Researcher: The target is a DUF3870 domain-containing protein from Synergistaceae, with this sequence: MEMNKKTLLFGGYSQFPQGTAGHEIFKYFGIGFVVDPESGEIVEVSSTFLSDLSSRFLSSAFVGKNIRDGGVGAGIKEFEARYFCKGKKTIIAAIIDAEKSYLNYLAQ

The starting design is a 70-residue minibinder: SKEEKKEEVRKELDKIRKAIENGEPMDYSATIARLYLLAYRAAKLDDDGLIIWALPLLIIVKILKRRANQ

Predicted starting complex, target first:
């Protein structure tokens, strides 16, 4: 019997603008949403942030939200209202790209 | 050469990918540090393909590390 450990990973990536520190280091920001496919719950977030603090902050805006019920949009609003560091637009673009991966999965 | 350095990065990434796919034991913290280094080296080599190969592996290994700590 498969346990309730089956989850899916939806990844998204976006390139930092040239001339920024983010572009100089890895060029791209990446995020992964771990989703329970039965409920649509975002159970975990992983990213390419070097900082554990930034990673936990990002996760706090999305974990527990439901990707089927506008949860990504709600998480973006929360993140946008509370995150005041360089690269914010690139991070949000990567989040949107990860949601697109989920929508593509649904359209199969 | 630049091509030799790209091939070195590619071989290291492929080794990590195979370890993940085969469920092989790994030191997650060391692997994360190596993936950051490989992504940085790929960026310095201006090889976006290698960067986009490295970053998903990094995301995955971070998940594996968190789950192993539960």
């Amino acid at each position: 019997m498969e346990m309730n450990k089956k989850t899916l990973l939806f990844g998204g990536y976006s390139q930092f603008p040239q001339g920024t520190a983010g572009h100089e280091i890895f060029k791209y920001f990446g995020i992964g949403f771990v989703v329970d496919p039965e409920s649509g719950e975002i159970v975990e977030v992983s990213s390419t942030f070097l900082s554990d603090l930034s990673s936990r902050f990002l996760s706090s805006a999305f974990v527990g939200k439901n990707i089927r019920d506008g949860g990504v949009g709600a998480g973006i609003k929360e993140f946008e209202a509370r995150y005041f560091c360089k690269g914010k637009k690139t991070i949000i673009a990567a989040i949107i790209d990860a949601e697109k991966s989920y929508l593509n999965y649904l359209a199969q | 050469s630049k091509e030799e350095k790209k091939e070195e990065v590619r071989k290291e990434l492929d080794k990590i990918r195979k370890a993940i796919e085969n469920g092989e034991p790994m030191d997650y913290s060391a692997t994360i540090a190596r993936l950051y280094l490989l992504a940085y080296r790929a960026a310095k080599l201006d090889d976006d393909g290698l960067i986009i190969w490295a970053l998903p592996l990094l995301i995955i290994v971070k998940i594996l590390k968190r789950r192993a700590n539960q």

Where do they meet?

Modeller: Binder helix 2 lies against target Ile25, Phe26 and Leu50. Helix 3 runs from target Lys27 and Tyr28 across a sheet bearing Tyr13, Gly30 and Glu44, beside the Thr48 loop. All structures and binding effects here are model predictions, and experiments could disagree.

Researcher: Take the binder mutations p.Arg34Lys + p.Trp53Lys + p.Leu55Phe. Only Leu55 has steady contacts, with target Tyr28 and Thr48. Does this variant outperform the start?

Modeller: Yes, it is predicted to, and it becomes the working design. Phe55 keeps both contacts and adds target Tyr13, Phe26 and Phe29, while neither lysine engages. The ring probably fills this aromatic patch better, though its effect is not isolated.

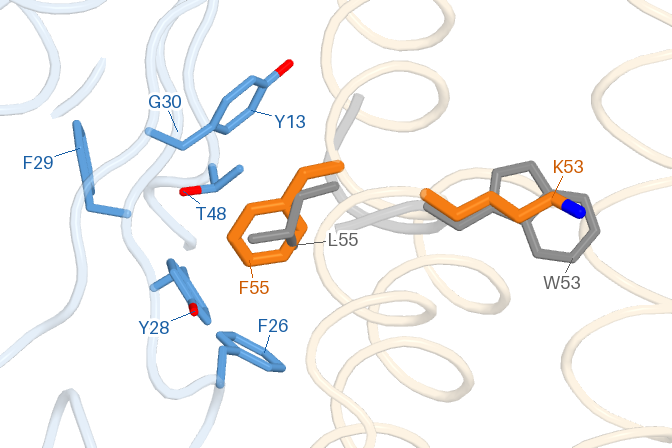
Binder p.Leu55Phe + p.Trp53Lys with target Tyr13, Phe26 and Tyr28, showing old side chains in gray, new ones in orange and target residues in blue. Each close-up shows one of several predicted models, with close polar atoms joined by dashes; the text goes by what most predictions agree on, which may be fewer bonds.

Researcher: Tyr40 touches target Ile25 and Phe26; Ile59 covers target Leu9, Gly30, Ile31 and Ser47. Does p.Tyr40His + p.Ile59Ser help, hurt or make no difference?

Modeller: It hurts predicted binding badly. His40 hydrogen-bonds to the target's Ile25 backbone and Ser59 to target Ser46, but the isoleucine's packing disappears. Polar bonds seem a poor exchange for that buried surface.

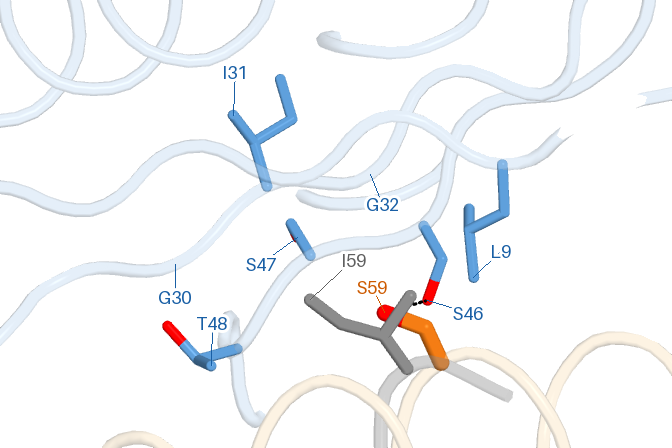
Binder p.Ile59Ser with target Gly30, Ile31 and Ser46.

Researcher: At those same positions, does p.Tyr40Asp + p.Ile59His improve on the working design?

Modeller: No, modelled binding declines sharply. Asp40 only grazes target Ile25 and Phe26, while His59 bonds to target Ser46 but leaves Leu9 and Gly30. Both may be too polar for these surfaces.

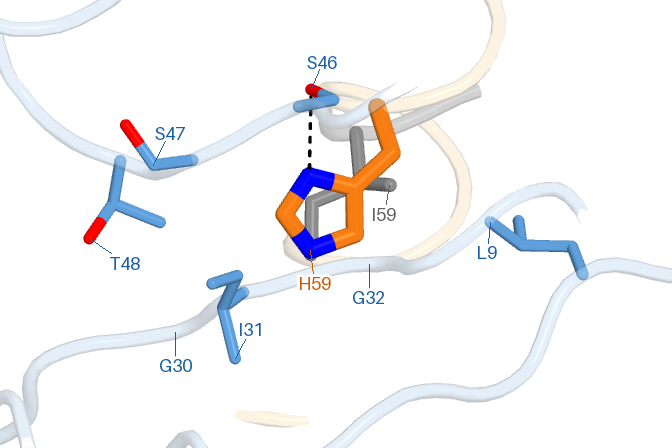
Binder p.Ile59His with target Ile31, Gly32 and Ser46.

Researcher: Ala39 rests against target Phe26. What happens to affinity with p.Ala39Trp?

Modeller: Predicted affinity falls steeply. Trp39 reaches target Thr48 and bonds to the Phe26 backbone, but binder Ile52, Phe55 and Pro56 each lose an aromatic partner. The bulky ring probably crowds helix 3.

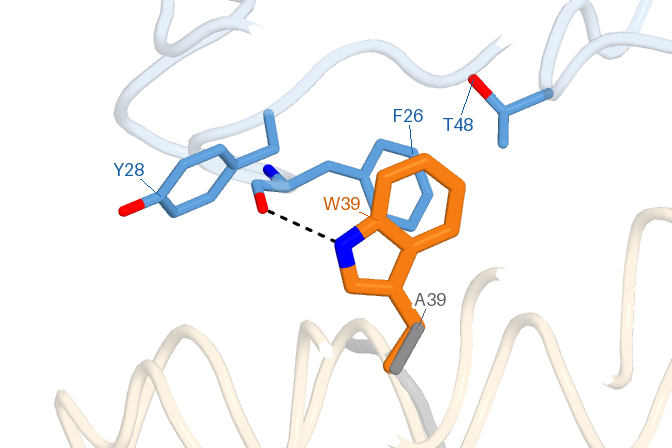
Binder p.Ala39Trp with target Phe26, Tyr28 and Thr48.

Researcher: Asp48 forms a salt bridge with target Lys27 and a hydrogen bond with Tyr28. Ile52 touches target Tyr13 and Tyr28, and Arg66 meets target Glu44. Is p.Asp48Leu + p.Ile52Thr + p.Arg66Met a stronger binder or a weaker one?

Modeller: A much weaker one, as computed. Leu48 retains only packing against target Tyr28, Thr52 has no steady partner, and Met66 shifts to target Ser46. Lost charge pairing and lost packing may both contribute.

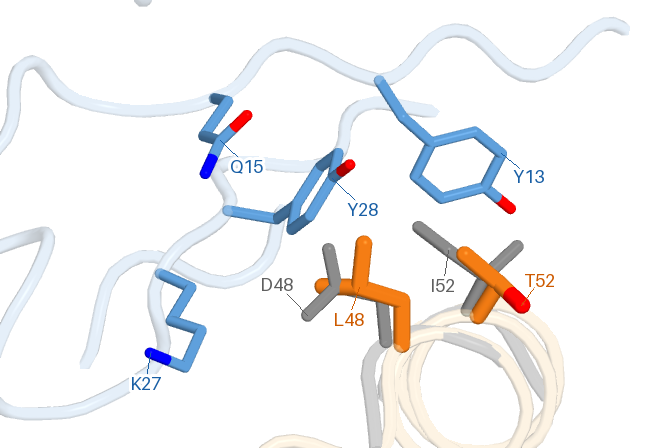
Binder p.Asp48Leu + p.Ile52Thr with target Tyr13, Lys27 and Tyr28.

Researcher: Ala43 touches target Phe26, and Ile52 those two tyrosines. Does p.Ala43Glu + p.Ile52Tyr outperform the working design?

Modeller: No, it is predicted to underperform by far. Tyr52 keeps both partners, but Glu43 hardly reaches the target, and binder Tyr40 loses target Phe26. A poorly paired charge or the added bulk could be responsible.

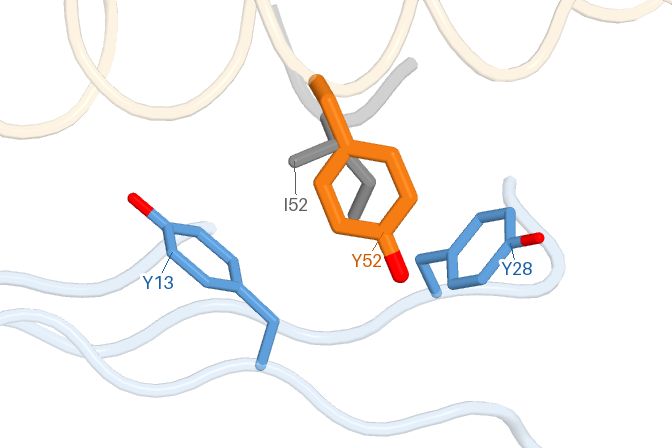
Binder p.Ile52Tyr with target Tyr13 and Tyr28.

Researcher: Phe55 sits among target Tyr13, Phe26, Tyr28, Phe29 and Thr48. How do you rate p.Phe55Arg?

Modeller: It hurts computed binding severely. Arg55 keeps only the tyrosines, and binder Asp48 loses its hydrogen bond to target Tyr28. A flexible, charged chain probably cannot fill this patch as a ring does.

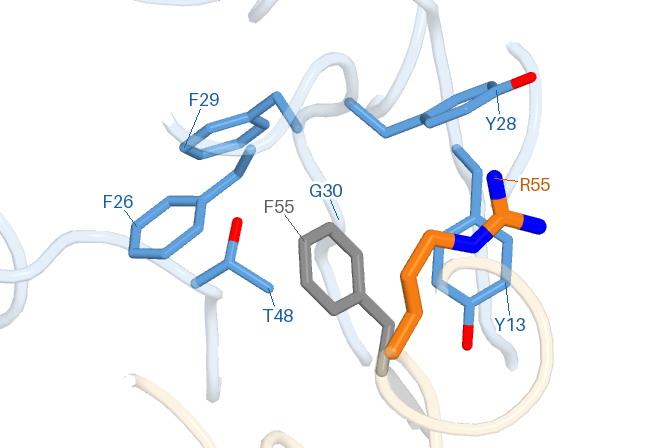
Binder p.Phe55Arg with target Tyr13, Phe26 and Tyr28.

Researcher: Returning to Ala43, beside target Phe26, does p.Ala43Asn improve binding?

Modeller: Yes, predicted binding improves, and the mutation joins the working design. Asn43 still touches target Phe26 and adds hydrogen bonds to the backbone of His23, Glu24 and Ile25. Its amide probably satisfies exposed carbonyls at the end of that target helix, which a charged glutamate cannot do.

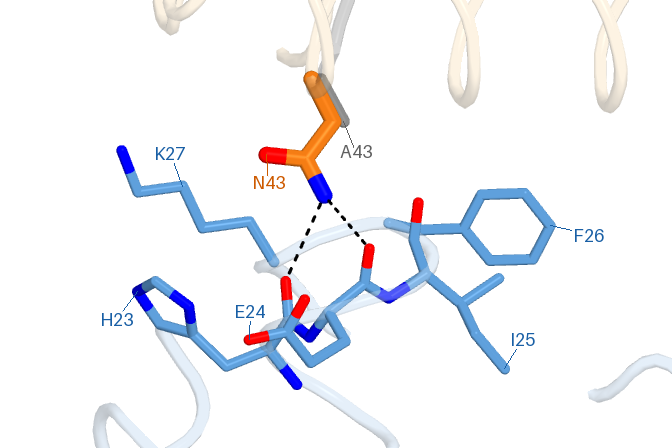
Binder p.Ala43Asn with target His23, Glu24, Ile25 and Phe26.

Researcher: Arg66 now just brushes target Glu44 and Val45. What does p.Arg66Ser do to affinity?

Modeller: Modelled affinity holds about steady, and the working design keeps arginine. Ser66 hydrogen-bonds to target Glu44, apparently trading one modest peripheral contact for another.

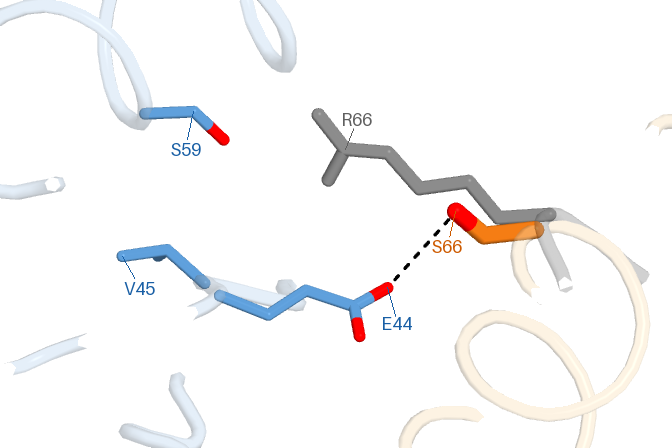
Binder p.Arg66Ser with target Glu44 and Val45.

Researcher: Tyr36 lies against target Phe26, Thr48 and Leu50, bonding to the backbone of Thr48 and Phe49. Ile51 touches target Lys27 and Tyr28. Is p.Tyr36Met + p.Ile51Glu stronger or weaker?

Modeller: Far weaker, by prediction. Met36 keeps target Phe26 and Leu50 but has no hydroxyl to bond with the loop. Glu51 gains backbone bonds to target Lys27 and Tyr28, perhaps at the cost of burying a charge.

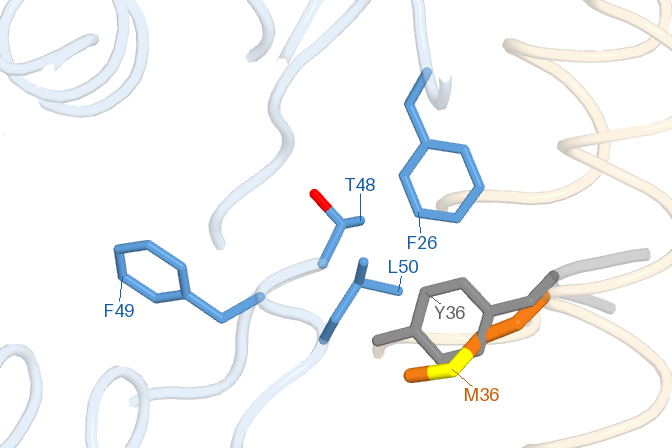
Binder p.Tyr36Met with target Phe26, Thr48, Phe49 and Leu50.

Researcher: Asn43 bonds to the target helix, Asp48 pairs with target Lys27, and Lys62 bonds to the backbone of target Ser47 and Phe49. Does p.Asn43Ser + p.Asp48Trp + p.Lys62Thr outperform the working design?

Modeller: No, it is expected to underperform greatly. No reliable bound arrangement emerges, so new contacts cannot be described. Replacing several polar anchors together is a plausible cause.

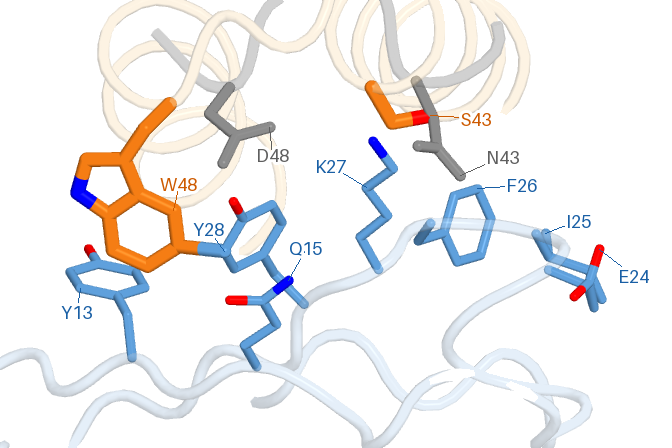
Binder p.Asn43Ser + p.Asp48Trp with target Glu24, Lys27 and Tyr28.

Researcher: Tyr36 holds the target's Thr48 loop, and Arg67 forms a salt bridge with target Glu44. Is p.Tyr36Leu + p.Arg67Tyr helpful, harmful or neutral?

Modeller: Very harmful to predicted binding. Leu36 touches target Phe26 and Leu50 without the loop bonds, and Tyr67 swaps the salt bridge for contact with target Met1 and Met3. Either polar loss could matter.

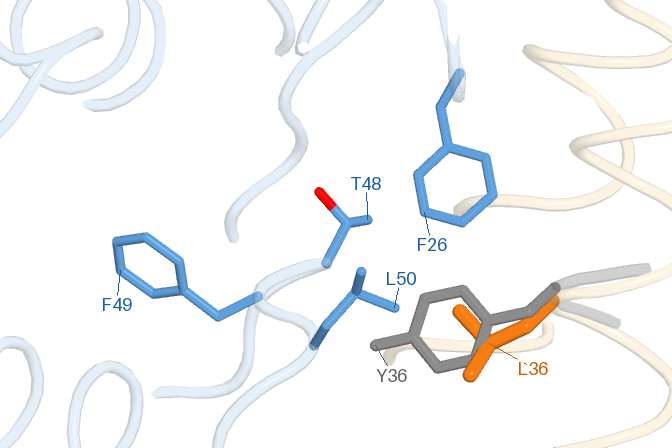
Binder p.Tyr36Leu with target Phe26, Thr48, Phe49 and Leu50.

Researcher: Phe55 still occupies the target's aromatic patch. Does binding improve with p.Phe55Asp?

Modeller: No, computed binding declines drastically, and the binder cannot be placed with confidence. Together with the arginine result, this suggests the patch prefers a nonpolar group to either charge.

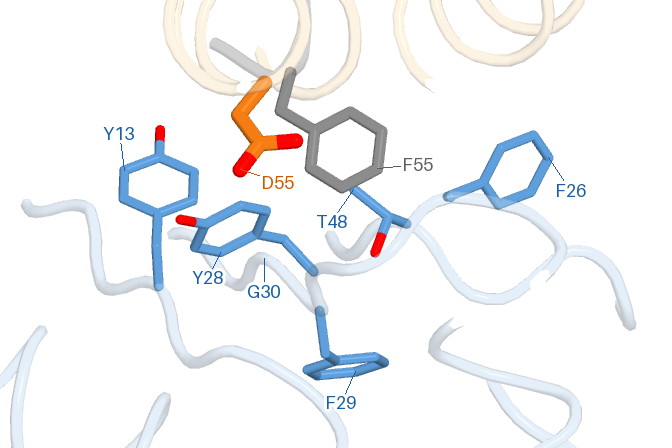
Binder p.Phe55Asp, laid onto the working design's pose, with target Tyr13, Phe26 and Tyr28.

Researcher: Tyr36 bonds to the target loop, while Ile59 covers target Leu9, Tyr13, Gly30, Ile31 and Ser47. What happens to affinity with p.Tyr36Ile + p.Ile59Leu?

Modeller: Predicted affinity falls, though less than in the other Tyr36 variants. Ile36 lacks the loop bonds, and Leu59 packs against target Ser46 but leaves Leu9, Tyr13 and Gly30. Hydrophobicity alone seems insufficient at one or both positions.

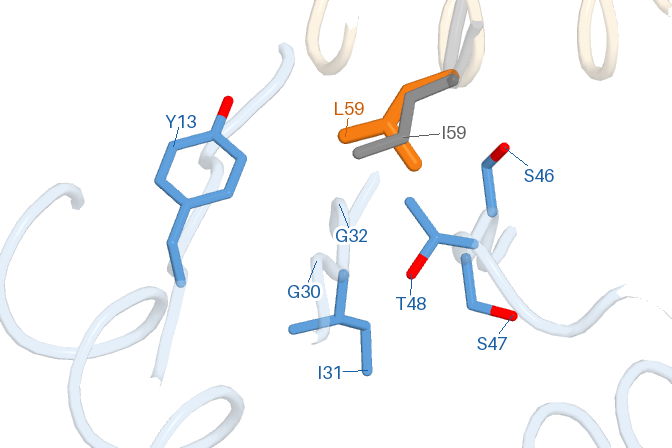
Binder p.Ile59Leu with target Tyr13, Gly30, Ile31 and Ser46.

Researcher: Ile51 touches target Lys27 and Tyr28, Lys62 bonds to the target backbone, and Ile63 covers target Leu9, Val34, Glu44 and Ser46. Does p.Ile51Tyr + p.Lys62Trp + p.Ile63Tyr make a stronger binder or a weaker one?

Modeller: A far weaker one in the prediction, with no trustworthy pose to inspect. Three large rings may overfill the face of helix 3.

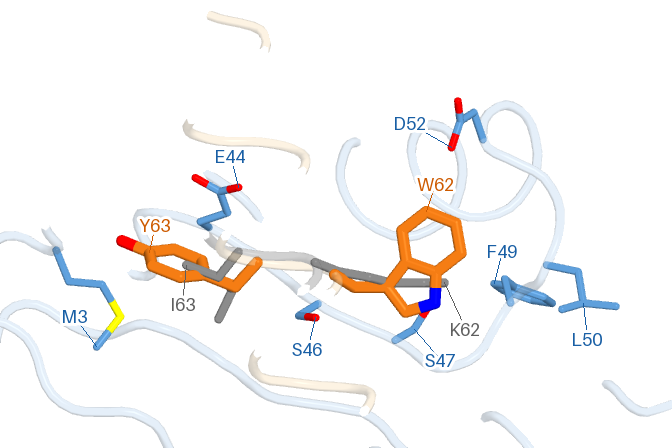
Binder p.Lys62Trp + p.Ile63Tyr with target Glu44, Ser46, Ser47 and Phe49.

Researcher: Lys44 currently has no steady partner, and Pro56 touches target Tyr13. Does p.Lys44Arg + p.Pro56Glu outperform the working design?

Modeller: Yes, it is predicted to, and both mutations are carried forward. Arg44 bonds to the backbone of target Glu24, and Glu56 keeps target Tyr13. Binder Ile59 gains target Thr48, while Phe55 loses target Tyr13 and Phe29. Removing a proline may steady helix 3, but these mixed contacts do not settle the cause.

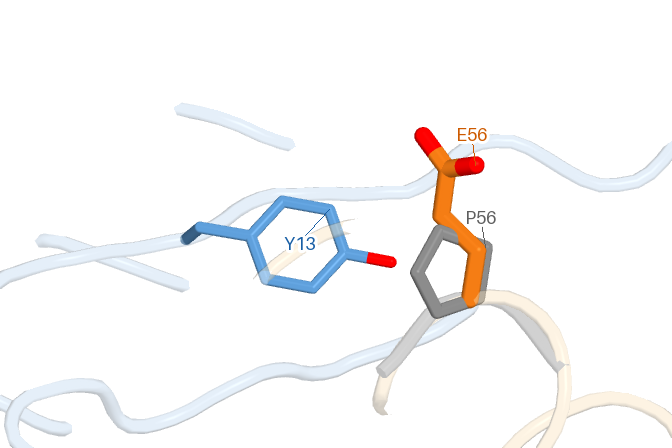
Binder p.Pro56Glu with target Tyr13.

Researcher: Arg44 has that backbone bond, and Ile52 touches target Tyr13 and Tyr28. How do you rate p.Arg44Leu + p.Ile52Leu?

Modeller: About neutral for modelled binding, so the working design stands. Leu52 keeps both tyrosines, while Leu44 has no lasting contact. The arginine's bond may be dispensable, unless Leu52 compensates for it.

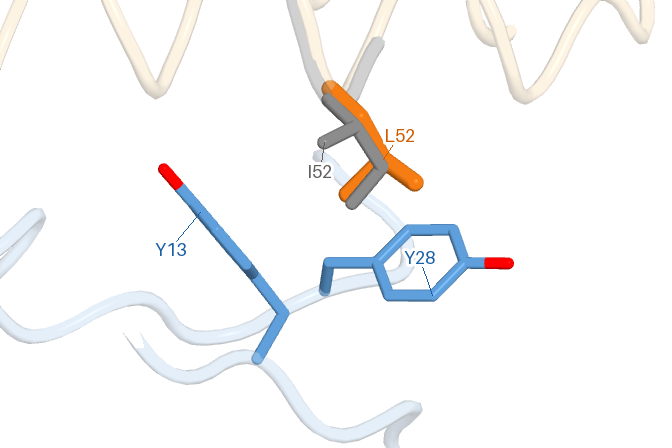
Binder p.Ile52Leu with target Tyr13 and Tyr28.

Researcher: Which design is best overall?

Modeller: The one carrying p.Arg34Lys + p.Ala43Asn + p.Lys44Arg + p.Trp53Lys + p.Leu55Phe + p.Pro56Glu. It has a confidently modelled interface and is predicted to bind far better than the start. Its sequence is: SKEEKKEEVRKELDKIRKAIENGEPMDYSATIAKLYLLAYRANRLDDDGLIIKAFELLIIVKILKRRANQ

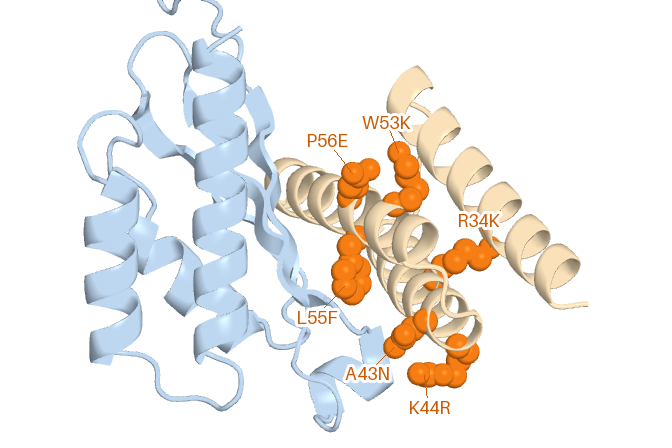
The final complex, with the target pale blue, the binder pale orange and side chains that differ from the start as orange spheres.

Researcher: What does this target want from a binder?

Modeller: The predictions favor a fitted nonpolar center: phenylalanine at binder position 55 against target Phe26 and Tyr28, isoleucine at 59 over the sheet, and aliphatic side chains at 51, 52 and 63.

Around it they favor hydrogen bonds to the target backbone from binder Tyr36, Asn43 and Lys62, and salt bridges from Asp48 to target Lys27 and from Arg67 to target Glu44. Single mutations support Asn43 and Phe55; the other preferences are inferred from combined changes. Binder positions 44 and 66 appear more tolerant, and 56 does not need proline.

They disfavor a charge at 55 or a bulky ring at 39 and, less certainly, polar residues at 59, glutamate at 43 and loss of the tyrosine at 36. New hydrogen bonds look most useful when the packing around them survives.